The target is a histidine kinase-like ATPase domain-containing protein from Streptomyces.

Target sequence: MAEASMRHEFQVASRVESVPRSRHETAKVLCDWGLAGDVVDTACLIVTELVANVVRHAAVLSPTAGVCLTADADALTLTVSDTHPFKPRALPTAHDHGGRGLRIVSALVAEVRGSHDVVPDGASGGKRIVVRLPLAPLPV

Starting binder: MPTEEERRETREEFDEGKEAAKRNLEFTREIKGEEYSEEELINMMMKSYFDAQGMPPEEREKYKDLMYEFFKELLSE

Backbone model:
């Protein structure tokens, strides 16, 4: 039951139409994995905001966004990545970011006692935003 | 206006990402299927660059002409 880990990855074009598609794909996958509805709803809101952020801010220089969903007994991890060729001079943090979408993600993550991090993607350029949402045990 | 040191640092950073930017722009033009003028492309790339850097408006104005020339150069290569 809790021993298996699950993984799903997909790519979307950096276009406005991809935002609802990413949300729907995420919801379908997480529901198929049997995750609780409140976890699925929170994850979908986060994916929506993170993909919209790529579309809004990176698009012409980051033609795709990647989404990776993994789950184990302890946590659901969401990773949204871009391929932007120019690294930011400083990585944004929850306290320092100015974008409304990233503030929403930080609030959602804090509400469920999760965590998030921004990780540069090495030589390819781009970055990954990694969000960890703890999974609650099933009631007995 | 950026100082001579700021221009040098910006050039170095731009050159590190320039080849990836060329590849990504070519891919973007293929998947969108739209034709953009040189001016439109430069402005779109500048916006993307400034957004990625998290630059506030007065910093964007400071670097605007420098980055215009860098992205124009990128298209001519």
């Amino acid at each position: 039951m809790a021993e298996a880990s699950m993984r799903h990855e997909f790519q979307v074009a950096s276009r406005v139409e991809s935002v609802p598609r990413s949300r729907h794909e995420t919801a379908k996958v997480l529901c198929d994995w049997g995750l609780a509805g409140d976890v699925v709803d929170t994850a979908c809101l986060i994916v929506t905001e993170l993909v919209a952020n790529v579309v809004r801010h990176a698009a012409v220089l980051s033609p795709t966004a990647g989404v990776c969903l993994t789950a184990d007994a302890d946590a659901l991890t969401l990773t949204v990545s871009d391929t932007h060729p120019f690294k930011p001079r400083a990585l944004p943090t929850a306290h320092d970011h100015g974008g409304r979408g990233l503030r929403i993600v930080s609030a959602l993550v804090a509400e469920v006692r999760g965590s998030h991090d921004v990780v540069p993607d090495g030589a390819s350029g781009g970055k990954r935003i990694v969000v960890r949402l703890p999974l609650a045990p099933l009631p007995v | 206006m950026p100082t001579e040191e700021e221009r040098r640092e910006t050039r170095e950073e731009f050159d590190e990402g320039k080849e990836a930017a060329k590849r990504n722009l070519e891919f973007t033009r293929e998947i969108k299927g739209e034709e953009y003028s040189e001016e439109e492309l430069i402005n779109m790339m500048m916006k993307s660059y400034f957004d990625a850097q998290g630059m506030p408006p007065e910093e964007r104005e400071k670097y605007k002409d420098l980055m215009y020339e860098f992205f124009k150069e990128l298209l001519s290569e």

All structures and outcomes here are computed predictions, not experimental measurements.

## Variant 1: T28Y, S48A

Together, T28Y and S48A seem to do nothing to predicted binding. In the binder's first helix, Tyr28 trades threonine's hydrogen bond to the target's Val60 backbone for contact with Ala59 and Val60. In the second helix, Ala48 loses the hydroxyl's bonds to target Ala58 and His84 but keeps a backbone bond to His84. New packing may offset these losses. The starting design remains the reference.

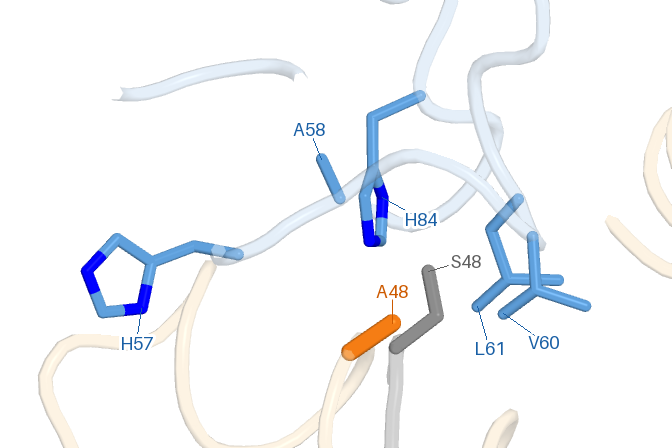
S48A beside target His57, Ala58, Leu61 and His84, with the old side chain gray, the new one orange and target residues blue. Only one of the repeated predictions is pictured each time, with dashes for its possible hydrogen bonds; only those that persist from model to model count as bonds in the text.

## Variant 2: T28V, Q53D

In the T28V, Q53D variant, the modelled interaction is weakened. Val28 cannot make threonine's hydrogen bond and shifts from target Val60 to Pro63. Asp53 gains a salt bridge with target Arg89 but loses glutamine's contacts with Lys87 and Pro88. The new charge pair apparently does not cover the losses, and neither replacement is kept.

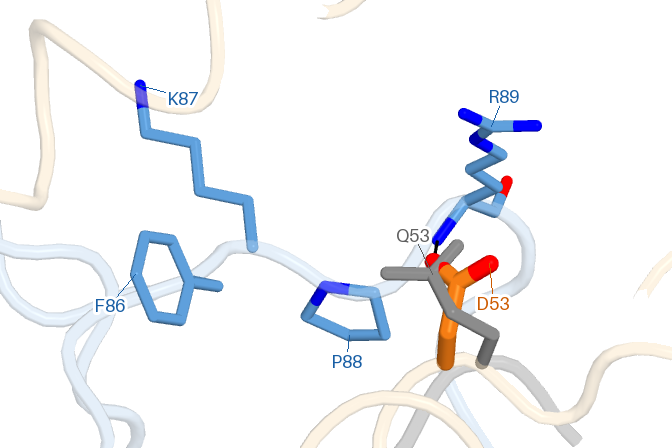
Q53D with target Phe86, Lys87, Pro88 and Arg89.

## Variant 3: E13Y, Y49I

If we introduce E13Y and Y49I, we see looser predicted binding. Tyr13 gives up the salt bridge to target Arg89, instead touching Phe86 and Leu91 and bonding to the Lys87 backbone. Ile49 still meets target Phe86, though without an aromatic ring. Binder Asn24 and Phe71 lose contact with target Leu61, suggesting a less snug fit, and the reference stands.

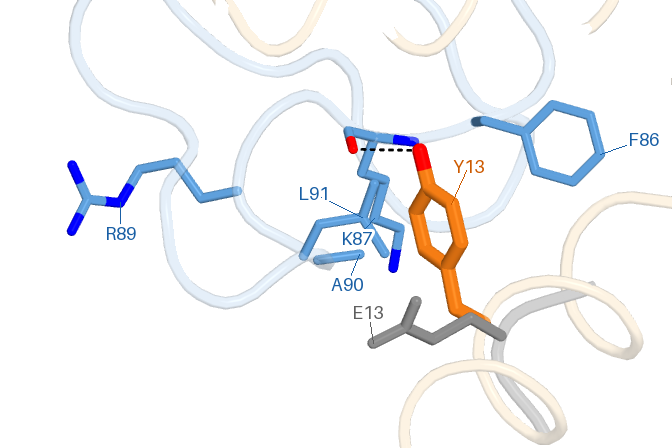
E13Y near target Phe86, Lys87, Arg89 and Leu91.

## Variant 4: A20V, Y63F

On this prediction, A20V with Y63F makes binding no different. Val20 rests against target Pro85, which alanine only grazes, while Phe63 in the third helix loses tyrosine's marginal contact with target Arg89. Both changes look peripheral, and neither is carried forward.

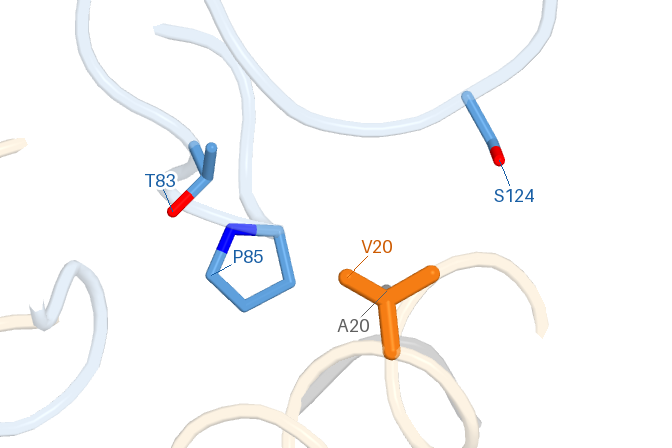
A20V beside target Thr83, Pro85 and Ser124.

## Variant 5: N24S, D51N

For N24S with D51N, the predicted consequence is a loss. The shorter Ser24 keeps asparagine's hydrogen bond to the target's Leu61 backbone but not the one to Thr83. Neutral Asn51 still touches target His57 without bonding to it, and binder Lys47 lets go of the target's Arg56 backbone. Either site could be responsible, and the reference is unchanged.

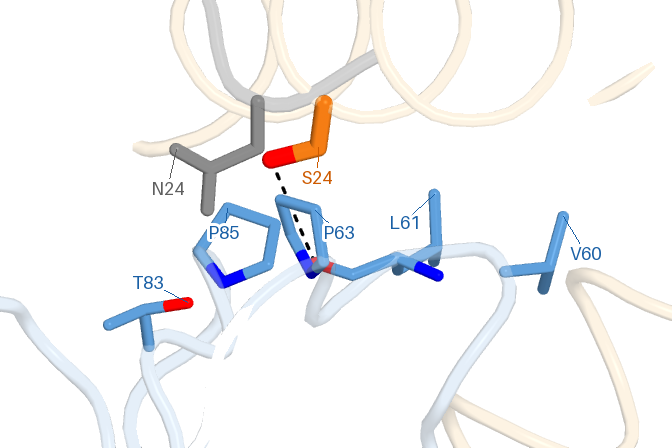
N24S among target Leu61, Pro63, Thr83 and Pro85.

## Variant 6: A21L, S48Y, Q53Y

Bearing A21L, S48Y and Q53Y, the binder is expected to bind far less strongly. No reliable complex emerges, so the new contacts are unknown. In the reference, Ala21 sits against target Pro85 and Phe86, Ser48 against Leu61 and His84, and Gln53 against Pro88. Enlarging them all plausibly crowds the interface, and the variant is dropped.

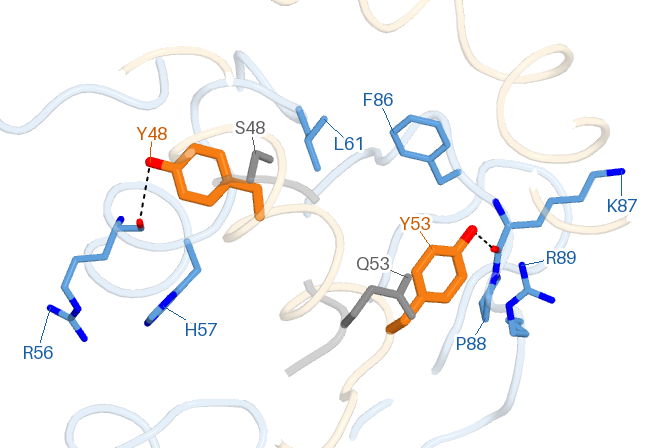
S48Y and Q53Y with target His57, Leu61, Phe86, Pro88 and Arg89.

## Variant 7: S48L, D51Q

The S48L and D51Q pair seems to hurt predicted binding badly, leaving the docking uncertain. Leucine adds branched bulk where serine fits between target Ala58, Leu61 and His84, and glutamine removes the charge facing His57. Since the Ala48 variant is tolerated, crowding is a likelier problem than the missing hydroxyl. The reference stays.

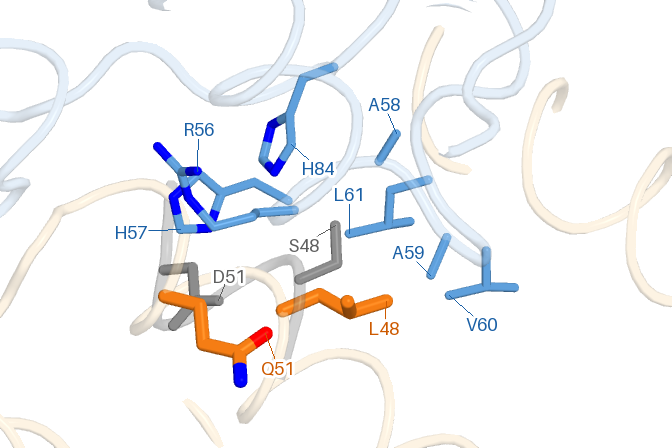
S48L and D51Q near target His57, Ala58, Leu61 and His84.

## Variant 8: E13I, A21W

In the E13I, A21W variant, the modelled interaction is greatly weakened, with no dependable placement of the binder. Isoleucine cannot pair with target Arg89 as glutamate does, and tryptophan probably needs more room than Pro85 and Phe86 leave around binder Ala21. Both are discarded.

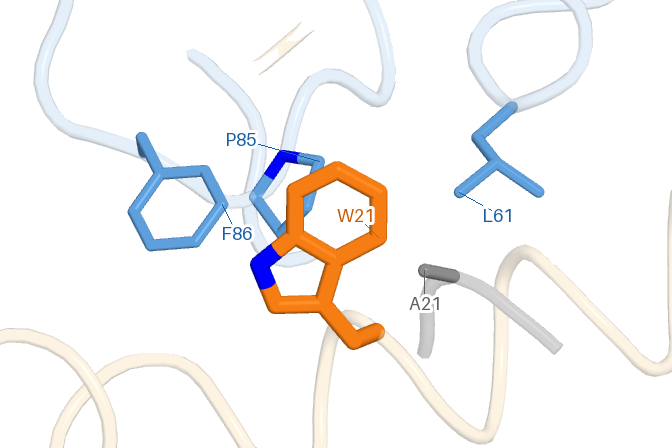
A21W against target Leu61, Pro85 and Phe86.

## Variant 9: A21S, M45R, F71Y

With A21S, M45R and F71Y, we see much looser predicted binding and no trustworthy complex. The original residues all meet a nonpolar target patch: Ala21 at Pro85 and Phe86, Met45 at Leu61, and Phe71 at Leu61 and Phe86. Burying hydroxyls and a charge there is probably costly, so the reference holds.

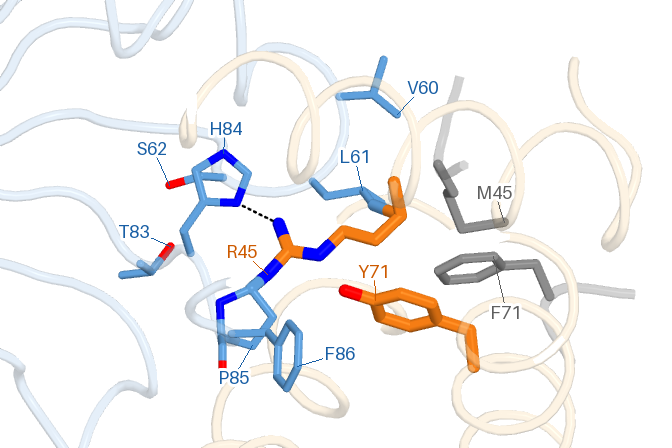
M45R and F71Y around target Val60, Leu61, Pro85 and Phe86.

## Variant 10: E13D, A21M, F71W

On this prediction, E13D, A21M and F71W make binding far weaker, and the binder's position is unresolved. Aspartate shortens the reach toward target Arg89, while methionine and tryptophan add bulk beside Phe86. None is kept. Every variant altering binder Ala21 fares very poorly, although each carries other replacements too.

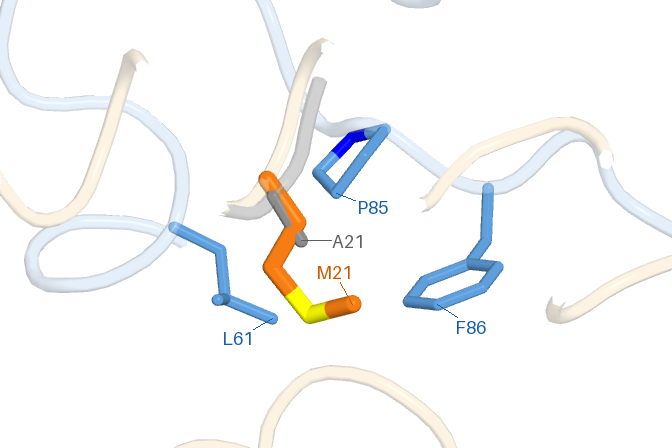
A21M beside target Leu61, Pro85 and Phe86.

## Variant 11: F14D, T28R, Y63F

For F14D, T28R and Y63F, the computed result is a large loss, without a credible bound arrangement. Asp14 replaces a ring lying against target Phe86 with a charge, and Arg28 brings another charge next to target Val60. These are likelier causes than Y63F, which is tolerated in variant 4. The reference is retained.

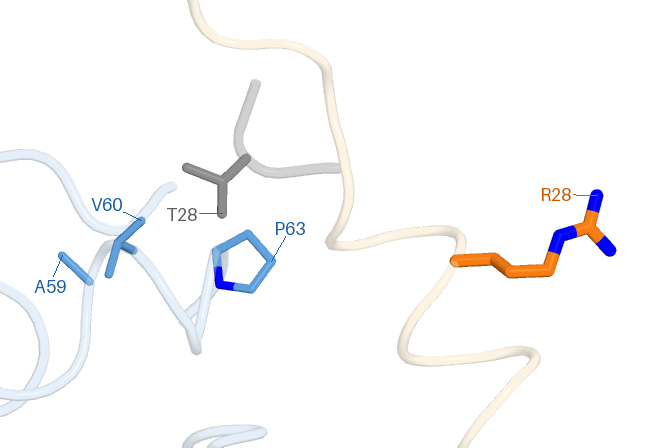
T28R, overlaid on the reference pose, near target Ala59, Val60 and Pro63.

## Variant 12: T28A, K32F

Bearing T28A and K32F, the binder is predicted to bind more strongly. Ala28 gives up the hydrogen bond to target Val60 and touches Pro63. Lys32 only brushes target Arg15, a like charge, whereas Phe32 lies against Arg15, Val60 and Pro63. The ring probably extends the nonpolar interface, perhaps using room freed by alanine. This variant becomes the reference.

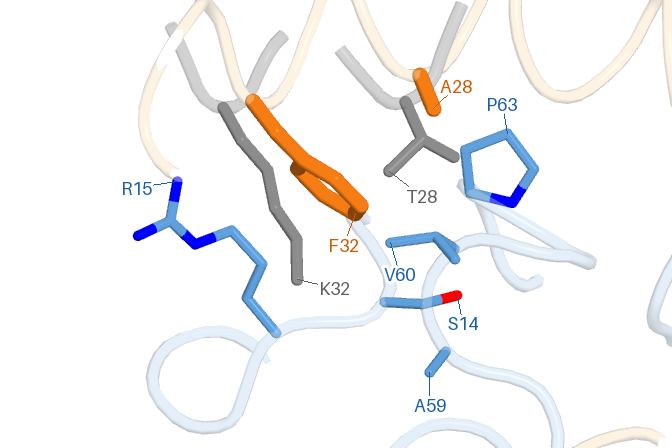
K32F and T28A with target Ser14, Arg15, Val60 and Pro63.

## Variant 13: E9T, D51I

Combining E9T with D51I seems to hurt predicted binding. Binder position 9 makes no lasting target contact either way. Ile51 touches target His57 but cannot hydrogen-bond to it, and binder Lys47 again loses the Arg56 backbone. This points to Asp51 supporting a small polar network, and the reference keeps both original residues.

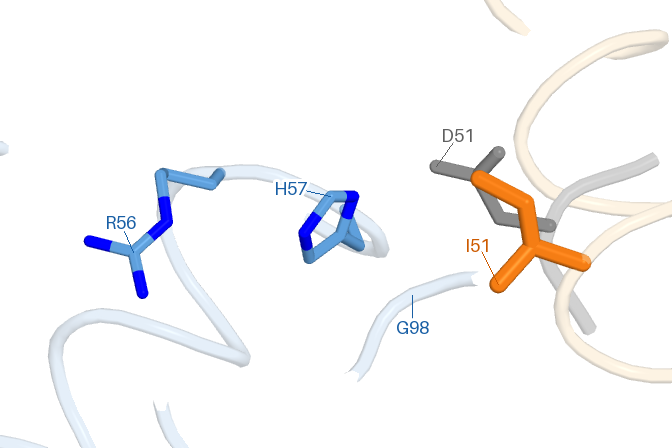
D51I near target Arg56, His57 and Gly98.

## Variant 14: A20K, A52Y, Q53V

In the A20K, A52Y, Q53V variant, the modelled interaction is strengthened. Where Ala20 meets only target Pro85, lysine also reaches the backbones of Thr83, His84 and Ser124, whose carbonyls suit its amino group. Where Ala52 meets only target His84, tyrosine also contacts Phe86 and Pro88 and hydrogen-bonds to Asp82 and the Lys127 backbone.

Val53 swaps glutamine's bond to target Lys87 for a backbone-to-backbone bond with Arg89. Filling unused space while satisfying polar groups probably explains the gain, though no replacement is isolated. All three enter the new reference.

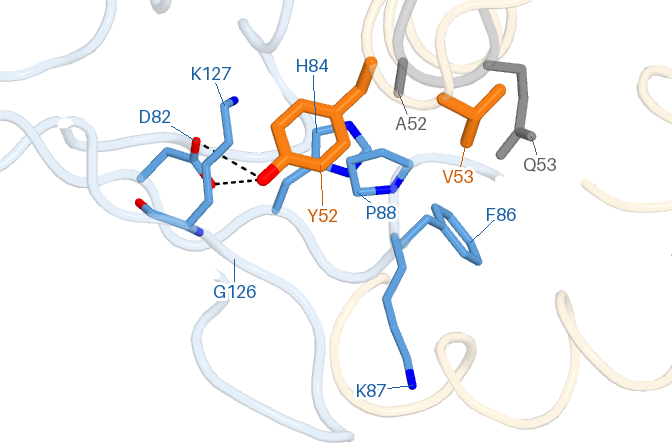
A52Y and Q53V among target Asp82, His84, Phe86, Pro88 and Lys127.

## Variant 15: A28L, D51E

If we introduce A28L and D51E, predicted binding loosens. Leu28 keeps target Val60 but loses Pro63, while Glu51 preserves the hydrogen bond to His57. Elsewhere, binder Lys20 exchanges its backbone partners for target Gly125. The longer side chains may nudge the binder out of register, and the reference stays.

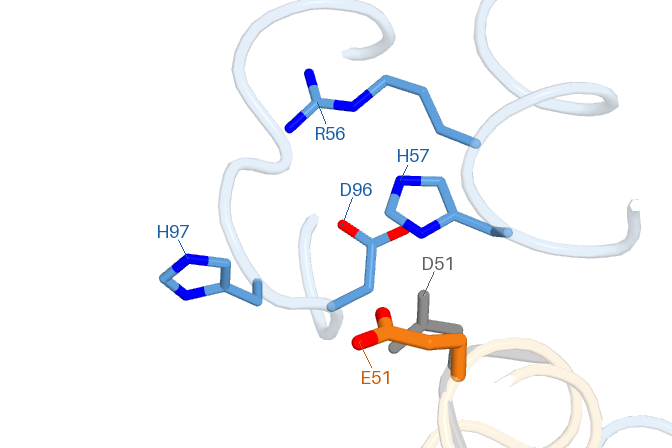
D51E with target Arg56, His57, Asp96 and His97.

## Variant 16: M1G, R8E, F27L

On this prediction, M1G, R8E and F27L leave binding about the same. Binder positions 1 and 8 make no persistent target contact, and leucine covers target Pro63 much as Phe27 does. The salt bridges from binder Glu13 to target Arg89 and from Glu34 to Arg15 disappear without evident cost. The reference is unchanged.

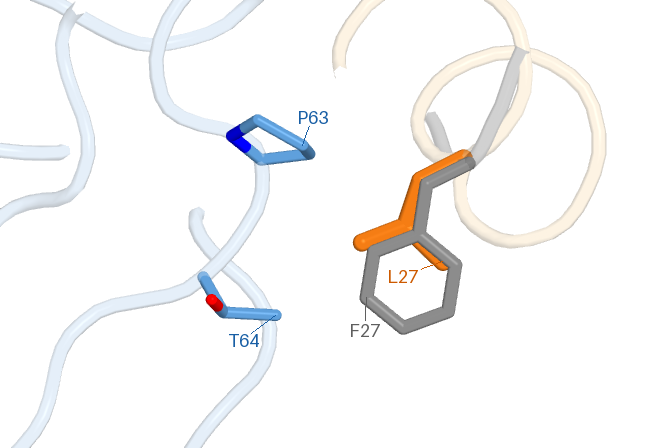
F27L beside target Pro63 and Thr64.

## Variant 17: M44R, M46V, L75I

For M44R, M46V and L75I, the computed outcome is no real difference. Arg44 contacts target Val60 as methionine does, presumably through its aliphatic stem, and binder positions 46 and 75 stay clear of the target. These replacements are not carried forward.

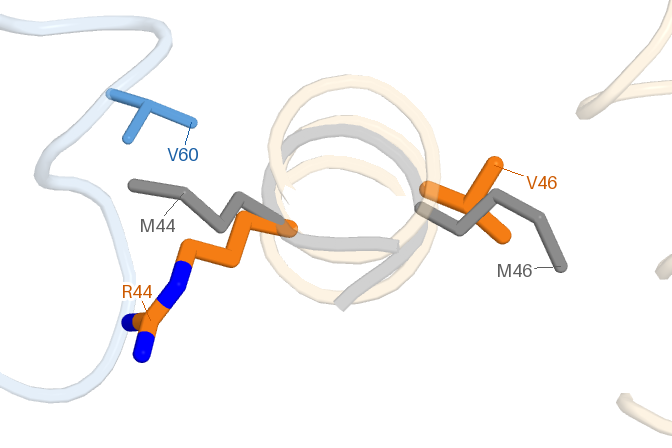
M44R and M46V, with target Val60.

## What the predictions favor

The best design is variant 14, which carries A20K, T28A, K32F, A52Y and Q53V. Its predicted binding is far better than the starting design's, and its interface is modelled with confidence.

Final binder: MPTEEERRETREEFDEGKEKAKRNLEFAREIFGEEYSEEELINMMMKSYFDYVGMPPEEREKYKDLMYEFFKELLSE

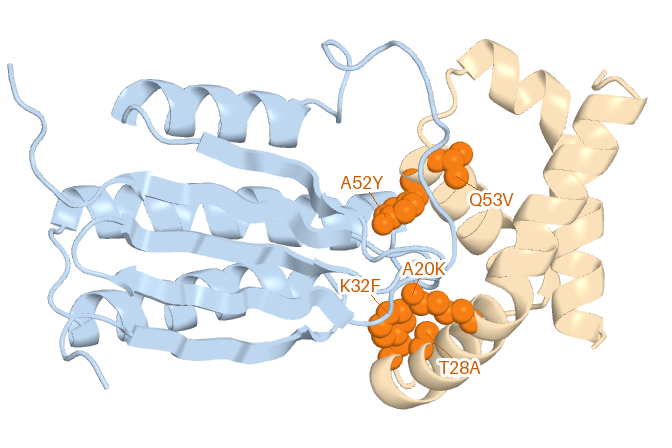
The final complex, with the target pale blue, the binder pale orange and side chains that differ from the start as orange spheres.

The predictions favor nonpolar cover for two target loops. Binder Phe14, Ala21, Met45, Tyr49 and Phe71 gather around target Leu61, Pro85 and Phe86, while Phe27, Ala28 and Phe32 surround Pro63. Large side chains fit where there is room: Phe32 beside target Arg15, and Tyr52 reaching toward Asp82 and Lys127, accompanied by Val53. The favored polar anchors are Lys20 and Asn24 at the target backbone, and Asp51 at target His57.

Since replacements are always tested in groups, the cautions are inferences. Keep alanine at binder position 21 and a small residue at 48, avoid charges against target Leu61 and Phe86, and leave Asp51 alone, as even the glutamate variant scores lower. Positions 27 and 44 look more forgiving, and salt bridges at the rim appear to add little.